# Tuning an antibody against a PC4 domain protein

The target is a Bacillota protein containing a transcriptional coactivator p15 (PC4) C-terminal domain: MKDFSYEVTERIAVISRSADGKNTLELNRISYNGRPAKLDLRRWSREPGEEPRMHKGITLTDEEAAELGSVLVENRII

The starting binder is an antibody Fv, a pair of heavy and light variable domains: VH: QVQLRESGPGLVKPSQTLSLTCTVSGDSITKRLQAWNWIRQRPGRGLEWIGYIFHNGMTTYNPSLRSRIAISLETAKNQLSLRLSSVSAADTAIYYCARLLFTKVGDRYYAALDFWGQGTLVTVSS VL: DIQMTQSPSSLSASVGDRVTITCRASHNIGSYLNWYQQKPGKAPKLLIYAASTLQSGVPSRFSGSGSRTDFTLTISSLQPEDFAAYYCQQSYTKIYTFGQGTRLEIK

The predicted pose of the binder on its target:
């Protein structure tokens, strides 16, 4: 029984890093379980010699990302 | 190309609700980085901002009028509206609608009222 | 709320004169200041935004300067069509405020 897979189809940006560089908040495009890729805002961890690990995050449609961007501007957060 | 036009009754009795509509043509009121505003000008006085609404329905109102204001969108007609309750002679003014546009200058966004309607006079009188 | 105070309240000048109008904010508003022109019987028209950026279609004789609390609108060579009221307006907060206006009369 196969229940989870993902593929990073585009690396877009590292939003933040921890001081040791092992923990990041990243924006990527990710395909989950073979579905069409979506924007993915998510925390990651990496140890030397090991596969990267996904942590908490959220997927966004392109429309949701556009709305978020405009709301940040409209409310003077950026 | 973007054009705004105010409409509504020119005469309103004290204690009633003033209702105005602004019809927008040449562009959609559902776009991001824009807000739709009401501004008024009392006789012989300067400009007074009333409030604005974004495409997502978020509003901000002038604190001095907040308890009496309701601004809404009618997306199907590409219109915004103003309701001002419990009017008095002090609410006699020319009422304008205007578009607020957010524009990037350098690395920041700035907002300005770049298109205005022609204005409509509303008189509050017994 | 941020108060915007304009000086002078009115002035008269001759065609060809250099005219300055000032606007003072009660708080530091960075460059979040706009200038509008209102001719008699007409709606206001945007002249300048972001303190110094000229709106498209506005004659180059108009310019804006300043930051933080003190701002200036300059007309380098006054024309007969510049007879109007002028308003500054801050867009720094979500609660917008206008200056009280400056009435410019052409001699």
């Amino acid at each position: 029984m196969k229940d989870f897979s993902y593929e990073v189809t585009e690396r877009i940006a590292v939003i933040s890093r921890s001081a040791d560089g092992k923990n990041t908040l990243e924006l990527n495009r990710i395909s989950y379980n073979g579905r069409p890729a979506k924007l993915d805002l998510r925390r990651w961890s990496r140890e030397p010699g090991e596969e990267p690990r996904m942590h908490k995050g959220i997927t966004l449609t392109d429309e949701e990302a556009a709305e978020l961007g405009s709301v940040l501007v409209e409310n003077r957060i950026i | 190309q973007v054009q705004l036009r105010e409409s509504g009754p020119g005469l309103v009795k004290p204690s009633q609700t003033l209702s105005l509509t602004c019809t927008v043509s040449g562009d959609s009121i559902t776009k991001r980085l824009q807000a739709w505003n009401w501004i008024r000008q009392r006789p012989g006085r300067g400009l007074e901002w009333i409030g604005y609404i974004f495409h997502n329905g978020m509003t901000t109102y002038n604190p001095s009028l907040r308890s009496r204001i309701a601004i809404s969108l009618e997306t199907a007609k590409n219109q915004l509206s103003l309701r001002l309750s419990s009017v008095s002679a002090a609410d006699t003014a020319i009422y304008y609608c205007a578009r607020l546009l957010f524009t990037k200058v350098g690395d920041r966004y700035y907002a300005a009222l770049d298109f205005w309607g022609q204005g409509t006079l509303v008189t509050v009188s017994s | 709320d941020i108060q915007m105070t304009q000086s002078p309240s009115s002035l008269s000048a001759s065609v060809g004169d250099r005219v300055t109008i000032t606007c003072r904010a009660s708080h530091n508003i960075g460059s979040y200041l706009n200038w509008y022109q209102q001719k008699p019987g007409k709606a206001p028209k945007l002249l300048i935004y972001a303190a110094s950026t000229l709106q498209s279609g506005v004659p180059s004789r108009f310019s804006g300067s300043g930051s933080r609390t003190d701002f200036t609108l300059t007309i380098s060579s006054l024309q007969p069509e510049d007879f109007a009221a002028y308003y500054c307006q801050q867009s720094y907060t979500k609660i917008y405020t206008f200056g009280q206006g400056t009435r410019l009369e052409i001699k």

The site lies near the target's C-terminus. A helical stretch presents acidic E63, E67 and E74 among the small or nonpolar A66, G69, S70, V71 and V73, then ends at N75. Positively charged R76 follows in a loop. Antibody residues here are always labelled heavy or light and are numbered sequentially along each chain. Unlabelled residues belong to the target.

At the start, the heavy chain's binding loops, or CDRs, cover the helix, while the light chain meets N75 and R76. Every contact and outcome here is calculated from a predicted structure of the interface, not measured. Each mutant is built on the current lead, the best design so far, and compared with it.

## CDR-H2 and the acidic helix

Heavy F54L + heavy N56R is predicted to strengthen binding and becomes the current lead. Heavy N56 only grazes E67 and V71, whereas the longer, positive arginine forms salt bridges with E67 and E74 and a hydrogen bond to S70. Heavy L54 rests against E74 as the phenylalanine did, so charge pairing is the likelier source of the gain, though neither mutation is tested alone. Elsewhere, heavy R108 gains hydrogen bonds to the backbone of R76 and I77, heavy Y109 meets I78, and heavy L33 loses its backbone hydrogen bond to E74.

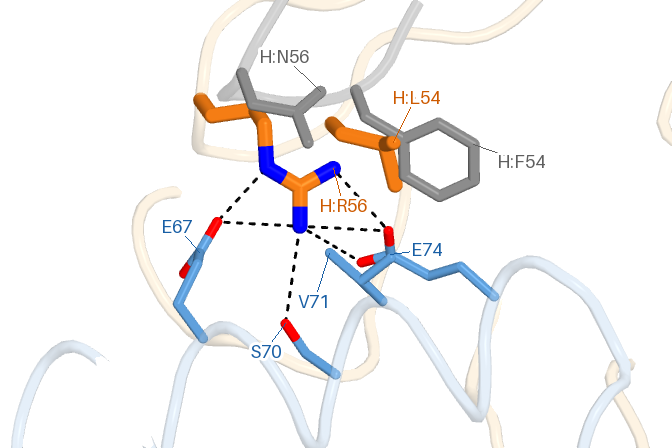
Heavy F54L + heavy N56R beside E67, S70, V71 and E74, with old side chains gray, new ones orange and target residues blue. Throughout, dashed lines are the polar contacts of just the one model drawn; the text counts only contacts that most of the models share.

Heavy L54R + heavy R108L is a poorer predicted binder. Heavy R54 adds salt bridges to E67 and E74, and heavy R56 now reaches E63. However, heavy L108 in CDR-H3 gives up the hydrogen bonds to the target's backbone, and heavy R32 stops packing against E67. Those losses may outweigh the gains, or another arginine may add little where the glutamates already have partners.

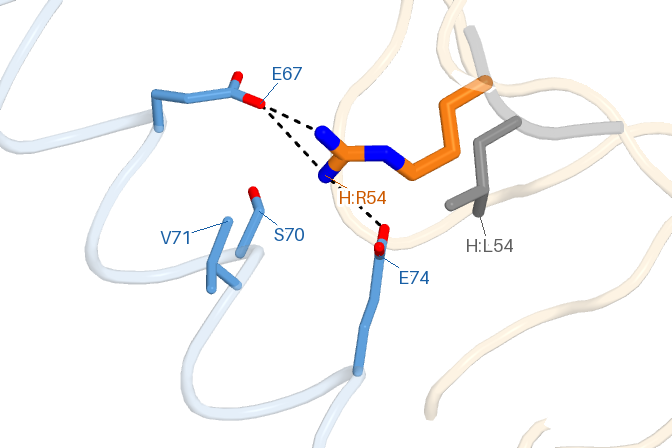
Heavy L54R with E67, S70, V71 and E74.

The calculation also disfavors heavy H55I + light Y32N. Isoleucine cannot keep the hydrogen bond from heavy H55 to E67, while light N32, in CDR-L1, replaces aromatic packing against R76 with a hydrogen bond. The antibody shifts, gaining backbone hydrogen bonds to E74 and R76 but losing contacts with I77 and I78. With so much moving, the cost is hard to assign.

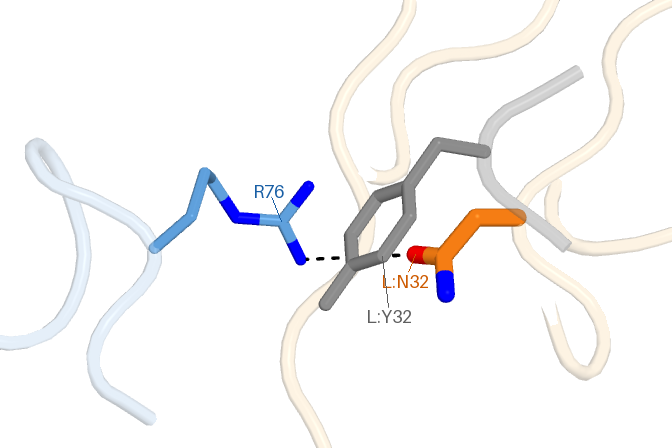
Light Y32N next to R76.

## CDR-H1, CDR-L3 and the end of the helix

Heavy L33Y + light Y96E is a better predicted binder, and both mutations are carried forward. Light Y96 has no stable contact, but the glutamate forms a salt bridge with R76. Heavy Y33 keeps the leucine's packing against S70 and V73 and restores the backbone hydrogen bond to E74. Heavy Y52, heavy F102 and light S91 also engage R76. Enclosing that arginine with an opposite charge nearby plausibly makes up for losing heavy R108's hydrogen bonds and heavy Y109's contact with I78.

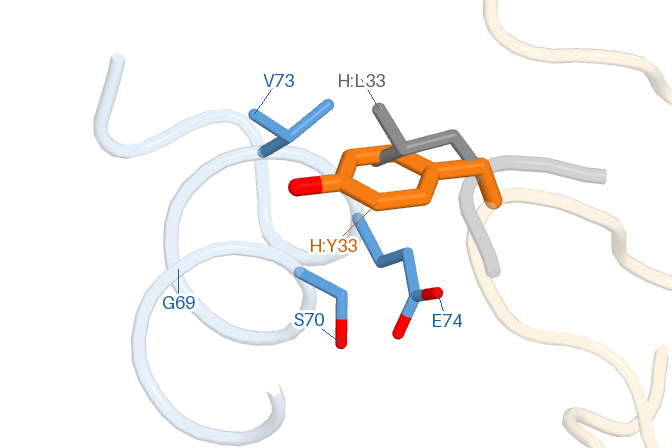
Heavy L33Y with G69, S70, V73 and E74.

Heavy Y33K + light K94R is predicted to weaken binding sharply. In the current lead, heavy Y33 lies against S70 and V73, and light K94 touches and hydrogen-bonds to N75. The mutant cannot be placed reliably on the target, so there are no new contacts to interpret. A charged lysine may suit the surface around V73 poorly, but that remains a guess.

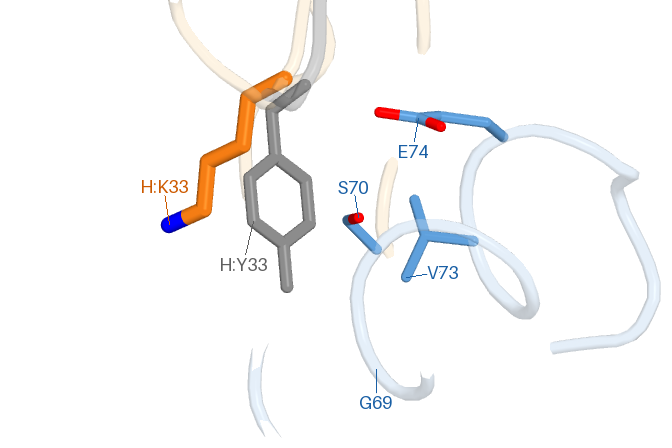
Heavy Y33K laid onto the earlier design's pose, with G69, S70, V73 and E74.

Heavy R32H + light T93W is disfavored. Histidine preserves heavy R32's packing along A66, E67 and S70, but offers a hydrogen bond to E67 in place of salt bridges to E63 and E67. Heavy H55 loses its own bond to E67, and light W93 lacks the threonine's backbone hydrogen bond to R76. A short, mostly neutral histidine is probably a poor substitute for arginine between these glutamates.

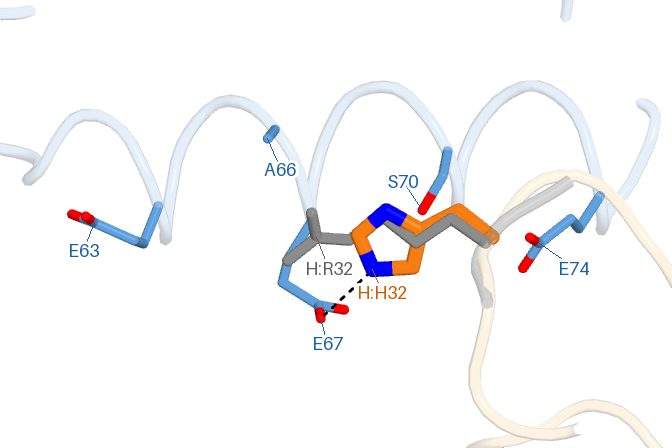
Heavy R32H alongside E63, A66, E67, S70 and E74.

## The aromatic residues around V73 and R76

Heavy Y52F + heavy F102T lowers predicted binding. Removing the hydroxyl from heavy Y52, in CDR-H2, removes its hydrogen bond to R76. In CDR-H3, the ring of heavy F102 spans V73, E74 and R76, while the small threonine only brushes V73. Heavy H55 also lets go of E67, and a new contact between heavy R56 and V71 apparently does not compensate.

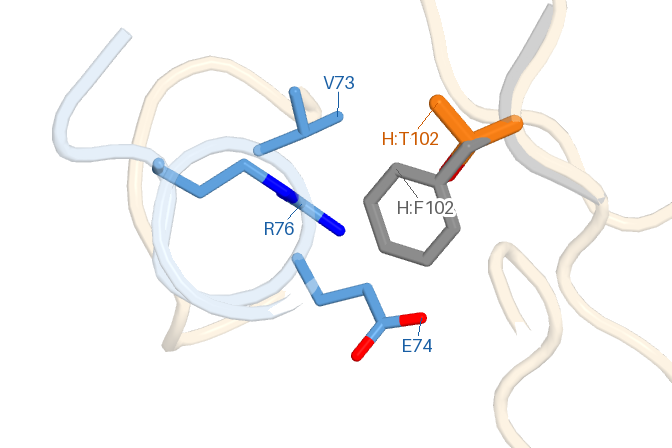
Heavy F102T with V73, E74 and R76.

Heavy Y109L + light T93W is another poorer predicted binder. The mutated residues' own contacts do not explain it: heavy L109 still sits against V73, and light W93 this time keeps the backbone hydrogen bond to R76. The visible loss is next door, where light K94 releases N75, perhaps because the bulky tryptophan disturbs CDR-L3.

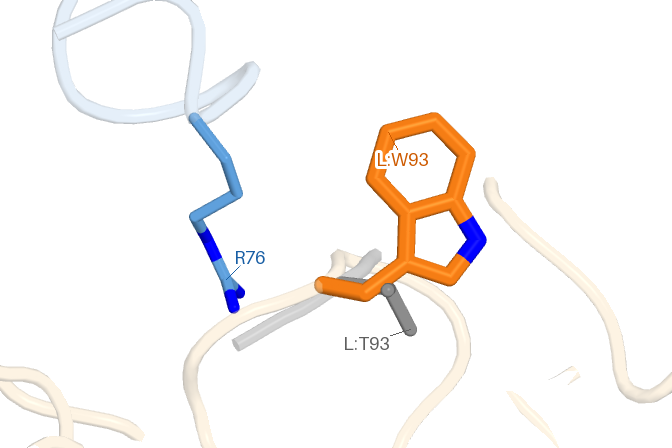
Light T93W next to R76.

## The heavy chain along the helix

The calculation disfavors heavy R32L + heavy H55Y. Heavy Y55 keeps a hydrogen bond to E67, and heavy L32 still touches A66 and S70, but leucine cannot form the arginine's salt bridges to E63 and E67. Heavy Y33 adds contacts with G69 and S70 without rescuing the mutant. As with heavy R32H, the result suggests that this position needs its charge as well as its packing.

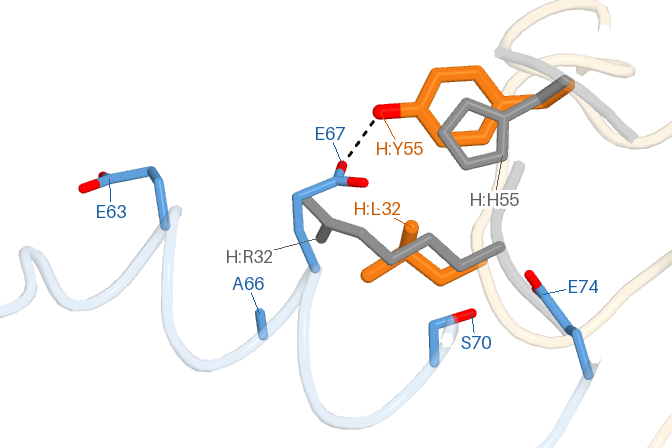
Heavy R32L + heavy H55Y with E63, A66, E67, S70 and E74.

Heavy R56S + heavy F102Q is a far poorer predicted binder. Serine loses the arginine's salt bridge and packing with E67. Heavy Q102 touches V73 and hydrogen-bonds to its backbone, but no longer covers E74 or R76. Heavy R32 also trades E63 for E74 and loses packing along the helix. Although new hydrogen bonds appear, removing a charged anchor and a nonpolar one together seems to cost much more.

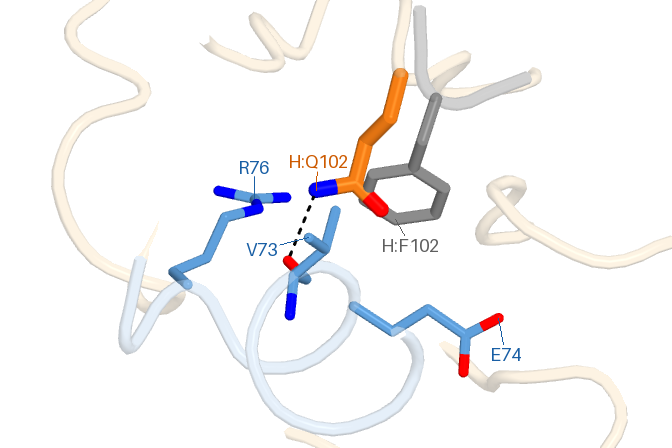
Heavy F102Q beside V73, E74 and R76.

Heavy Y33V + heavy F102V is strongly disfavored. Both original rings press against V73, and between them they also engage S70, E74 and R76. The prediction finds no trustworthy arrangement for the mutant. Valine is hydrophobic but may simply be too short to fill the space the rings leave.

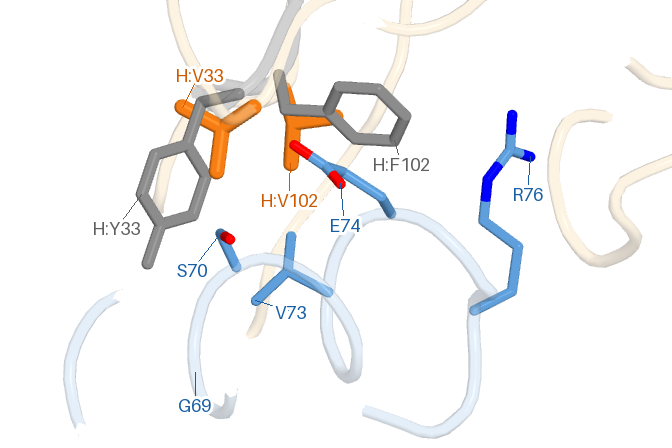
Heavy Y33V + heavy F102V with G69, S70, V73, E74 and R76.

Heavy H55N + heavy F102I is predicted to weaken binding. Asparagine fails to keep the histidine's hydrogen bond to E67. Isoleucine retains packing with V73 and E74 but misses R76, and the hydrogen bonds from heavy Y52 to R76 and light K94 to N75 disappear. The breadth of the phenylalanine ring may be what lets it cover helix and loop at once.

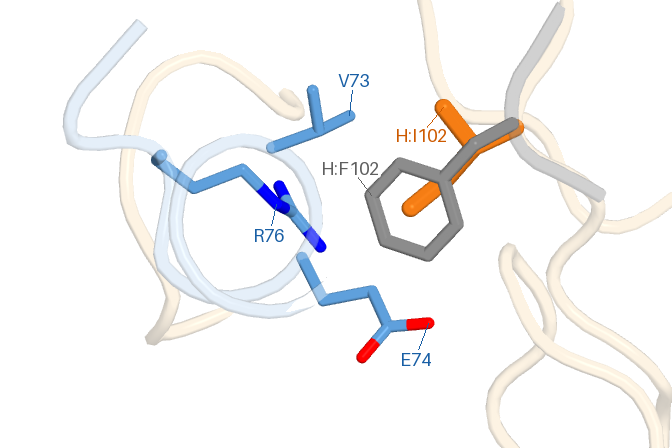
Heavy F102I with V73, E74 and R76.

Heavy Y33T + heavy L100M also comes out as a poorer predicted binder. Threonine keeps the tyrosine's contacts with S70, V73 and E74, and heavy M100 in CDR-H3 skims R76 just as the leucine does. Heavy Y109 even gains contacts with I78. The contacts leave this outcome unexplained.

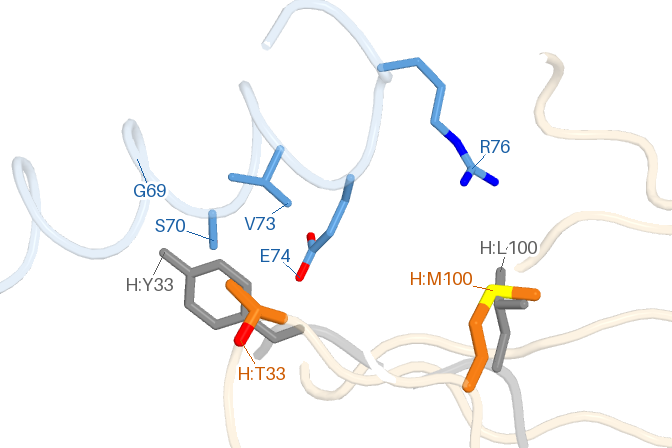
Heavy Y33T + heavy L100M with G69, S70, V73, E74 and R76.

## The rim of the interface

Heavy M58Q + light Y32H is favored by the calculation and becomes the current lead. Heavy M58, in CDR-H2, scarcely reaches N75, whereas glutamine, similar in length but tipped with a polar amide, hydrogen-bonds to it. Light Y32 has no stable target contact by this stage, and neither does the histidine. The new bond is therefore the likelier explanation, though an indirect effect of light H32 is possible.

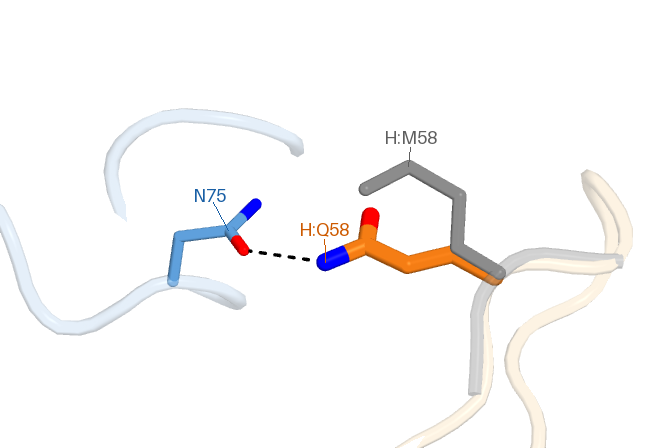
Heavy M58Q next to N75.

Heavy Q34K + heavy L113F leaves predicted binding about the same, so the current lead stays. In CDR-H1, heavy K34 only grazes E74, like the glutamine before it. In CDR-H3, neither heavy L113 nor its replacement engages the target. Adding positive charge near an acidic surface seems to do little when no salt bridge forms.

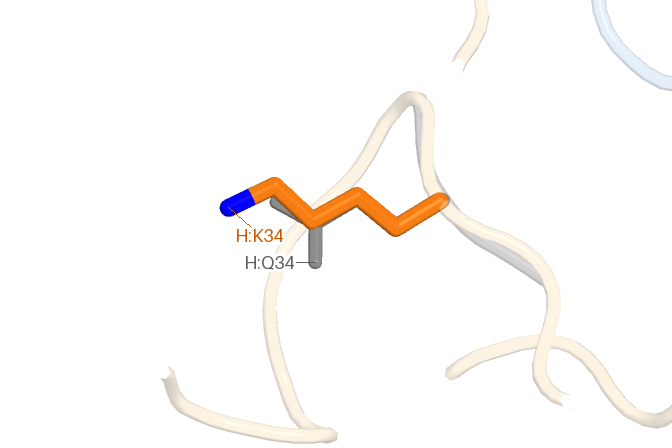
Heavy Q34K, with no target residue close enough to be drawn.

## What this target wants

The best design overall carries heavy L33Y + heavy F54L + heavy N56R + heavy M58Q + light Y32H + light Y96E. It is a far better predicted binder than the starting antibody, with moderate confidence in the modelled interface.

Its sequence is: VH: QVQLRESGPGLVKPSQTLSLTCTVSGDSITKRYQAWNWIRQRPGRGLEWIGYILHRGQTTYNPSLRSRIAISLETAKNQLSLRLSSVSAADTAIYYCARLLFTKVGDRYYAALDFWGQGTLVTVSS VL: DIQMTQSPSSLSASVGDRVTITCRASHNIGSHLNWYQQKPGKAPKLLIYAASTLQSGVPSRFSGSGSRTDFTLTISSLQPEDFAAYYCQQSYTKIETFGQGTRLEIK

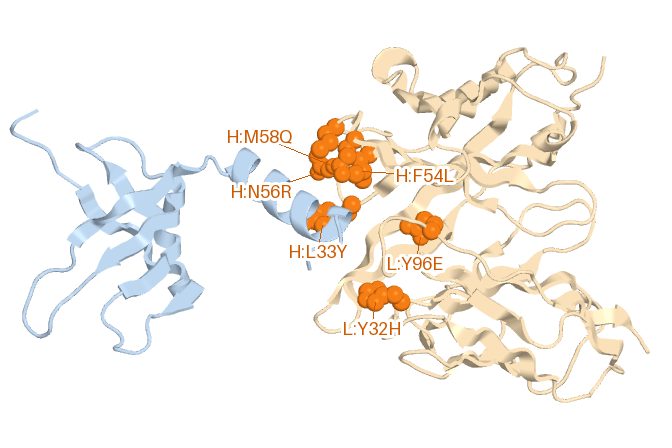
The whole final complex, with the target pale blue, the antibody pale orange and side chains that differ from the start as orange spheres.

Along the acidic helix, the predictions favor long, positive side chains that reach their partners: heavy R32 for E63 and E67, and heavy R56 for E67 and E74. Heavy H55 supports them with a hydrogen bond to E67. Around V73, the preference is for broad aromatic side chains, namely heavy Y33, heavy F102 and heavy Y109.

At R76 the favored charge reverses. Light E96 supplies a salt bridge, backed by hydrogen bonds from heavy Y52, light S91 and the backbone of light T93. Neighboring N75 suits a polar partner such as heavy Q58, with light K94 packed alongside.

The predictions argue against removing the heavy R32 or heavy R56 charge, replacing the rings around V73, putting tryptophan at light 93, or assuming that any extra positive charge will help. Because the mutations all come in pairs, these preferences are inferences, best supported where several substitutions point the same way, as at heavy R32, heavy Y33 and heavy F102.